# Side-chain replacements in a nanobody against a sea hare globin

The target was a globin, a heme protein that binds oxygen, from the sea hares (Aplysiidae). The site was a mostly helical surface with an adjoining loop, made up largely of small or nonpolar side chains with a few charged ones among them.

Target sequence: MSLSAAEADLAGKSWAPVFANKDANGDAFLVALFEKFPDSANFFADFKGKSVADIKASPKLRDVSSRIFTRLNEFVNNAADAGKMSAMLSQFAKEHVGFGVGSAQFENVRSMFPGFVASVAAPPAGADAAWTKLFGLIIDALKAAGK

Starting nanobody (VHH) sequence: EVQLLESGGGEVQPGGSLRLSCAASGFSFDVYLMSWYRQAPGKQREWVSTILLSGSTNYAESVKGRFTISRDNAKNTLYLQMSSLRAEDTAVYYCAKVTFARRRPSENAVDYWGQGTLVTVKP

Predicted starting complex, target first:
Amino acid sequence: MSLSAAEADLAGKSWAPVFANKDANGDAFLVALFEKFPDSANFFADFKGKSVADIKASPKLRDVSSRIFTRLNEFVNNAADAGKMSAMLSQFAKEHVGFGVGSAQFENVRSMFPGFVASVAAPPAGADAAWTKLFGLIIDALKAAGK
Amino acid sequence: EVQLLESGGGEVQPGGSLRLSCAASGFSFDVYLMSWYRQAPGKQREWVSTILLSGSTNYAESVKGRFTISRDNAKNTLYLQMSSLRAEDTAVYYCAKVTFARRRPSENAVDYWGQGTLVTVKP
Repeated sequence: MSLSAAEADLAGKSWAPVFANKDANGDAFLVALFEKFPDSANFFADFKGKSVADIKASPKLRDVSSRIFTRLNEFVNNAADAGKMSAMLSQFAKEHVGFGVGSAQFENVRSMFPGFVASVAAPPAGADAAWTKLFGLIIDALKAAGK
Repeated sequence: EVQLLESGGGEVQPGGSLRLSCAASGFSFDVYLMSWYRQAPGKQREWVSTILLSGSTNYAESVKGRFTISRDNAKNTLYLQMSSLRAEDTAVYYCAKVTFARRRPSENAVDYWGQGTLVTVKP
């Protein structure tokens, strides 16, 4: 499963300004995620038990956000390639099953990510649906792996 | 606790200027898009302006060229500089923190509203 070429283009166009300042935007996304869904921080060893204020001040925030945004950039860049997406989704699911992270955590991300992208820079019409579908593929891969 | 406290409202003559401020606390101000809304007597609350994380600004057509939104993240403060005020600008102005959790792109639900500050443009 993959995005259509049109869907991948919309996700890519909405993503470009976010990734162009990935350090600041990655940090901002994680802070907003942890404020909205505080239990999410407990899935990161560097952040477990810490307040959002402590996380925001931590040099580890950048290390974590950079890994997440770099990985998401790979999904966006390959979103319309069904063969690459299949392999990438399978590998992603394997990694996260081992950590006890499942589809529910990514439902939380899906619920807020299109709005976060829109809060950085105005996206093209239809980008919200493209993001929702992309995260749907990730969620489905986690569910197929038994999460 | 999230608080949004507007100030700077008052009475002004047509063509006059006012600067509204909104002091924010209880959340990480600098990671959220912020907006101004207003509600004229007997009307529904309407969007006025938004400042995005990129610093880009958007305005309702009725205020474009007359109002300027800005923010100072170090002071956790949102601003609305209003100029060339008209009678139709009379309203209570609300500072708003916008939610990321929503069902559709066109439904950016406001997480928290301020108490509002009244702007009256005299006839």

All structures and binding effects here came from computation, not experiment. Numbering is sequential along each chain and follows no antibody scheme. Each mutant was built on, and compared with, the best design so far, called the baseline.

## 1. F100I and P105L

Both replacements were in CDR3, where F100 lay against target A32, M112, G115, F116 and S119, and P105 only grazed target D128. The pair was predicted to be harmless but no improvement, so the starting design remained the baseline.

I100 kept target M112, G115 and F116, while L105 had no lasting contact. The aromatic ring at position 100 seemed dispensable, although the two replacements were not separated.

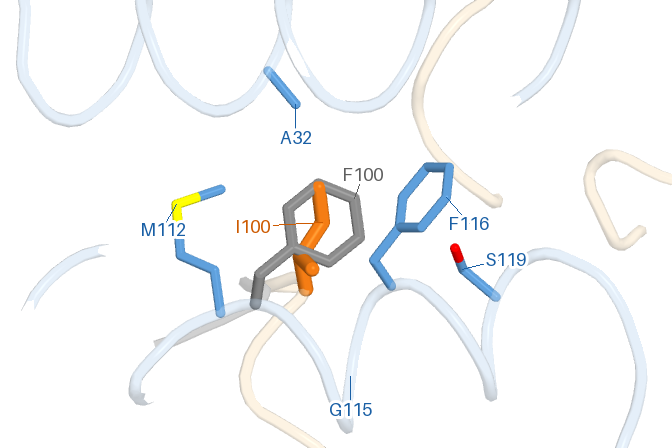
F100I beside target A32, M112, G115, F116 and S119, with the old side chain gray, the new one orange and target residues blue. Each close-up shows one of several predicted models, with close polar atoms joined by dashes; the text goes by what most predictions agree on, which may be fewer bonds.

## 2. S28K

S28 in CDR1 hydrogen-bonded to target E35 through both its backbone and its hydroxyl. Lysine was predicted to diminish binding sharply and was not kept.

The mutant could not be placed reliably on the target. Lysine near a glutamate looks attractive on paper, but a long, flexible chain probably could not reproduce serine's short-range hydrogen bond.

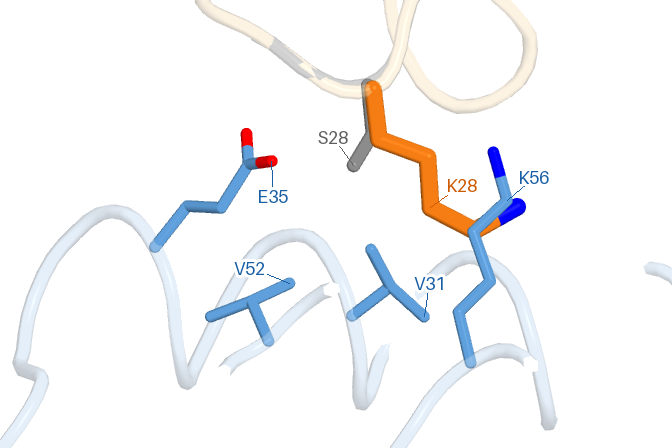
S28K laid onto the baseline's pose, near target V31, E35, V52 and K56.

## 3. Y32V

Y32, also in CDR1, rested on target A32 and hydrogen-bonded to target E35. The change to valine was predicted to be very harmful, and tyrosine stayed.

No trustworthy binding geometry emerged. Valine has neither tyrosine's reach nor its hydroxyl, so it likely gave up both the packing and the hydrogen bond.

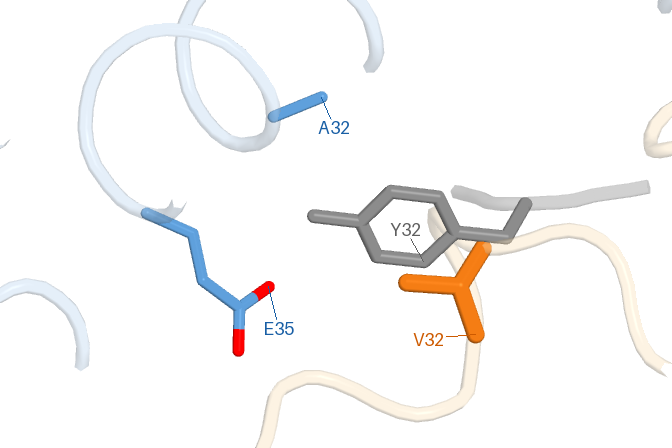
Y32V with target A32 and E35.

## 4. F27Y and S28K

This mutant altered two CDR1 neighbors: F27, which only brushed target E35, and S28, which bonded to it twice. Together the replacements were predicted to diminish binding greatly, and both were dropped.

Again the modelled complex was too uncertain to interpret. S28K alone had done the same, so F27Y offered no evident rescue, and its own effect remained unknown.

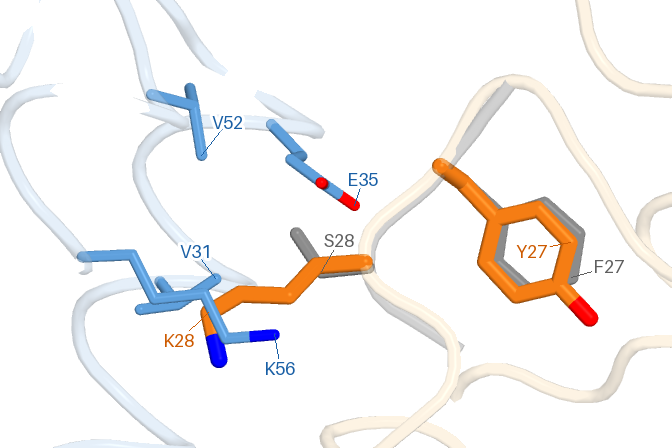
F27Y and S28K superimposed on the baseline's pose, with target V31, E35, V52 and K56.

## 5. S28Y

Here tyrosine took the place of the CDR1 serine that held target E35. It was predicted to be strongly harmful, leaving the baseline unchanged.

There was no dependable pose from which to read contacts. Tyrosine carries its hydroxyl at the far end of a large ring, which suggested that the group's placement mattered more than its mere presence.

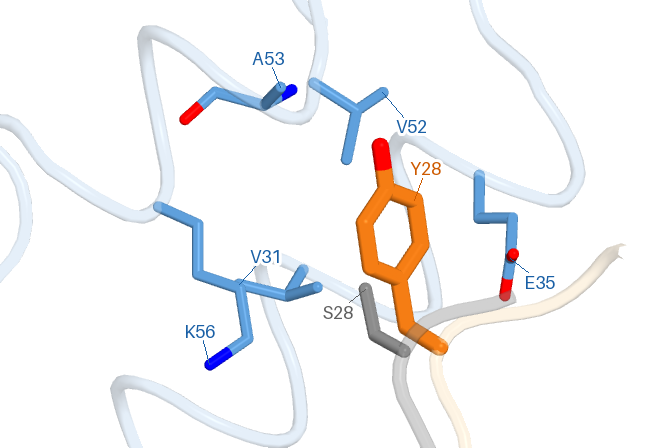
S28Y among target V31, E35, V52, A53 and K56.

## 6. S28I

Isoleucine put a branched hydrocarbon where S28 had offered target E35 a hydroxyl. This replacement was predicted to diminish binding, and serine was retained.

I28 preserved the backbone hydrogen bond to target E35 and touched target V31, E35 and K56. The added packing apparently did not repay the lost side-chain bond, perhaps because it set a nonpolar group against charged ones.

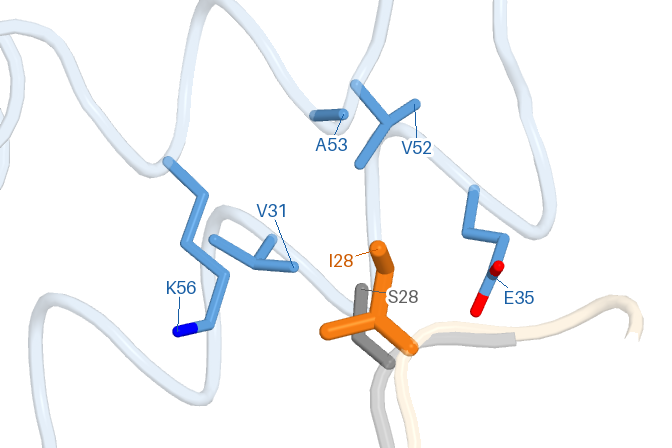
S28I next to target V31, E35, V52, A53 and K56.

## 7. D30R

D30 in CDR1 formed a salt bridge with target K56. Reversing its charge was predicted to be harmful, so aspartate stayed.

R30 found no steady partner, and a new hydrogen bond from binder S28 to target K56 did not make up the difference. The likely cost was the lost ion pair, possibly with repulsion between the two positive side chains.

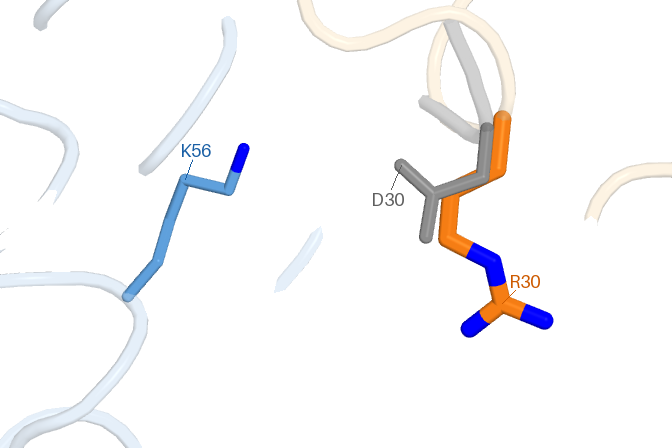
D30R and target K56.

## 8. L33A

L33, at the end of CDR1, leaned on target S119. Trimming it to alanine was predicted to boost binding greatly, and this mutant became the baseline.

A33 still reached target S119, and contacts appeared elsewhere: binder S28 with target K56, binder F100 with target K36, and binder A101 with target A118. Leucine may have acted as a spacer whose removal let the loops settle closer to the helices.

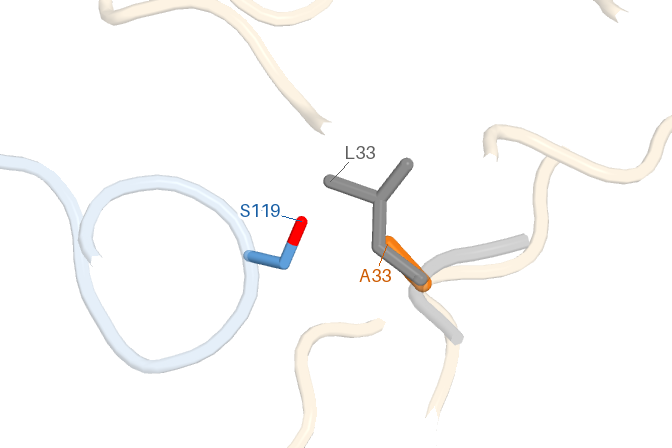
L33A beside target S119.

## 9. F100Y and A101I

In the new baseline's CDR3, F100 touched target K36, M112 and G115. Binder A101 sat against target A118 and S119, and its backbone hydrogen-bonded to target G115 and S119. Replacing both was predicted to leave binding about the same, and neither change was carried forward.

Y100 lay on target P114 and G115, while I101 kept only target A118. The contacts did not explain why losing those hydrogen bonds cost so little.

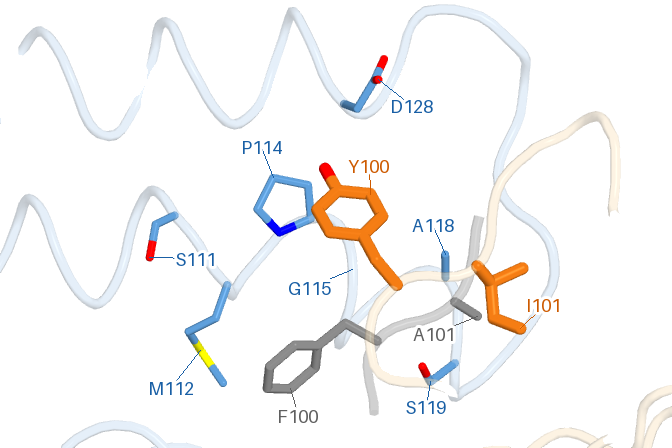
F100Y and A101I with target S111, M112, P114, G115, A118, S119 and D128.

## 10. F100R

The same phenylalanine, resting on target K36, M112 and G115, was next exchanged for arginine. This was predicted to be helpful, and F100R joined L33A in the baseline.

R100 traded that packing for a salt bridge with target D128. Arginine's length and positive charge probably let it engage an acidic group that the uncharged residues tried here could not pair with.

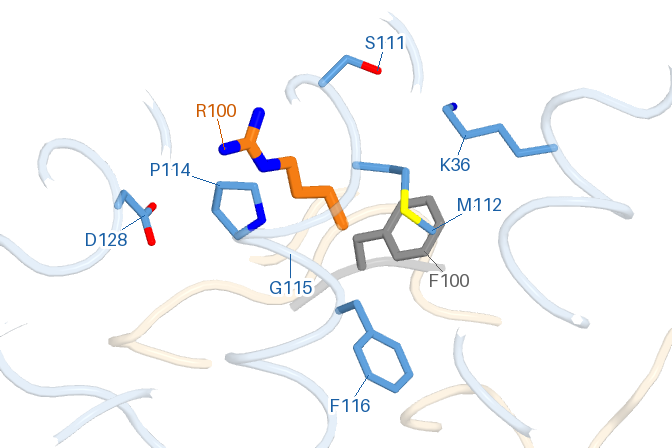
F100R amid target K36, S111, M112, P114, G115, F116 and D128.

## 11. V31Y

The binder's V31, in CDR1, nestled against the target's A28, V31 and A32. Tyrosine there was predicted to diminish binding severely and was discarded.

Y31 touched target D27, A28 and V31 but no longer target A32. This patch of small nonpolar side chains seemed to suit a compact partner, and the ring may have been too large to sit flush.

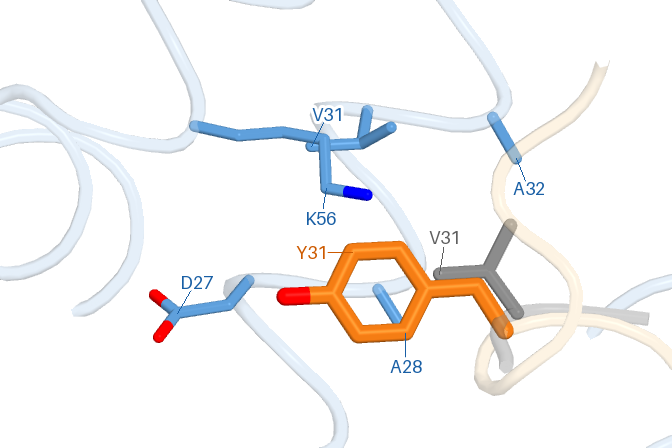
Binder V31Y with target D27, A28, V31, A32 and K56.

## 12. S54D and A101P

S54 in CDR2 hydrogen-bonded to the backbone of target V120 through both its own backbone and its hydroxyl, while A101 in CDR3 contacted target A118 and S119. The double replacement was predicted to boost binding, and both changes entered the baseline.

D54 kept the backbone bond, lost the side-chain one, and packed against target V120 and A121. P101 retained alanine's partners, while binder R103 lost contact with target P123. Proline may have stiffened CDR3 in a useful shape, or aspartate may have fitted better, but neither could be credited alone.

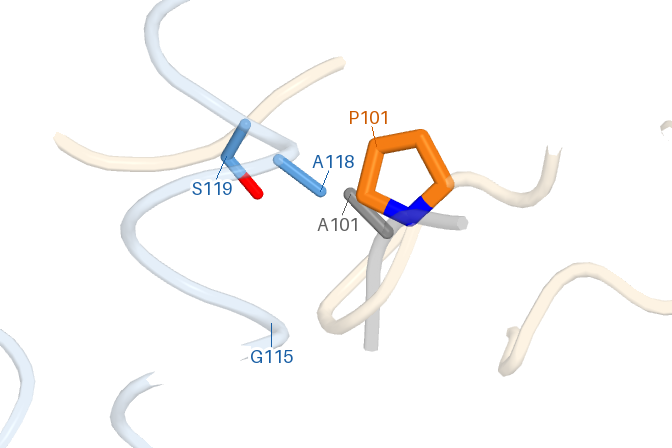
A101P near target G115, A118 and S119.

## 13. L52Y and R100L

L52 in CDR2 lay on target S119 and A121, and R100 in CDR3 touched target G115 while pairing with target D128. This combination was predicted to be highly harmful, so the baseline stood.

Y52 kept leucine's contacts and added target A122, and binder L53 gained a backbone hydrogen bond with target V120. L100, however, only skimmed target P114 and G115. Losing the salt bridge was a plausible cause, though the bulk of tyrosine could also have contributed.

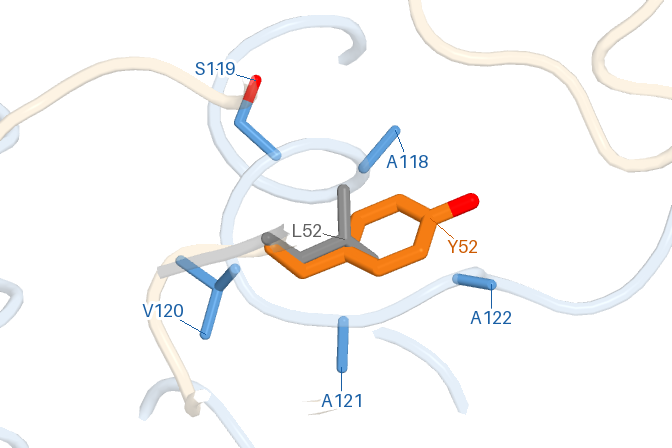
L52Y alongside target A118, S119, V120, A121 and A122.

## 14. S28L

By now S28 in CDR1 rested against target K56 as well as making both hydrogen bonds to target E35. Leucine was predicted to diminish binding steeply and was not adopted.

The mutant's position on the target was uncertain. As with the other replacements here, extra bulk and the loss of a closely held hydroxyl were the likely reasons.

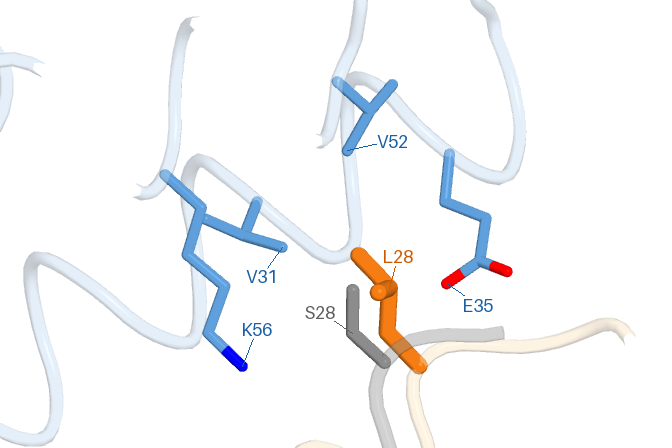
S28L with target V31, E35, V52 and K56.

## 15. R100P

Proline replaced the CDR3 arginine that contacted target G115 and formed the salt bridge with target D128. The change was predicted to be harmful, and arginine remained.

P100 lay against target A118 and S119 instead. Those contacts presumably could not substitute for the charge pair, and two consecutive prolines may also have constrained the loop too much.

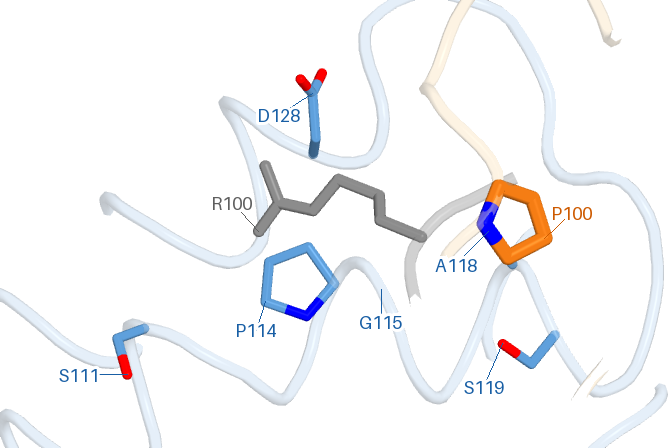
R100P with target S111, P114, G115, A118, S119 and D128.

## The resulting design

The best design of the series was mutant 12, carrying L33A, S54D, F100R and A101P. It was predicted to bind far better than the start, and its interface was modelled with confidence.

Final sequence: EVQLLESGGGEVQPGGSLRLSCAASGFSFDVYAMSWYRQAPGKQREWVSTILLDGSTNYAESVKGRFTISRDNAKNTLYLQMSSLRAEDTAVYYCAKVTRPRRRPSENAVDYWGQGTLVTVKP

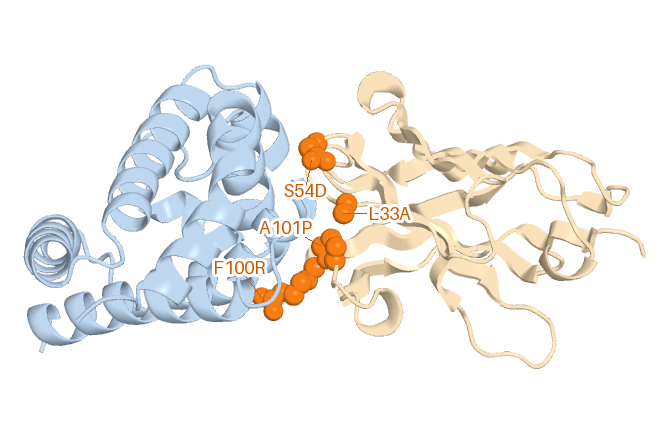
The whole final complex, with the target pale blue, the binder pale orange and side chains that differ from the start as orange spheres.

## What this target wanted from a binder

In CDR1, the predictions favored precisely placed polar groups: S28 and Y32 hydrogen-bonding to target E35, and an acidic D30 facing target K56. They also preferred compact nonpolar residues, valine at binder position 31 and alanine at 33.

In the favored CDR2, L52, L53 and D54 covered target S119 to A121, with the latter two binder residues making backbone hydrogen bonds. In CDR3, the predictions favored a long, positive side chain at position 100 to meet target D128. Binder R102 also paired with that aspartate and binder R103 touched target A125, though neither was varied. Binder P101 lay on target A118 and S119, and was tested only together with D54.

The predictions argued against enlarging binder position 28, putting a bulky ring at 31, shortening Y32, reversing the charge at 30 or giving up R100. Extra contacts alone were a poor guide: suitable size and well-placed hydrogen bonds and charges appeared to matter more.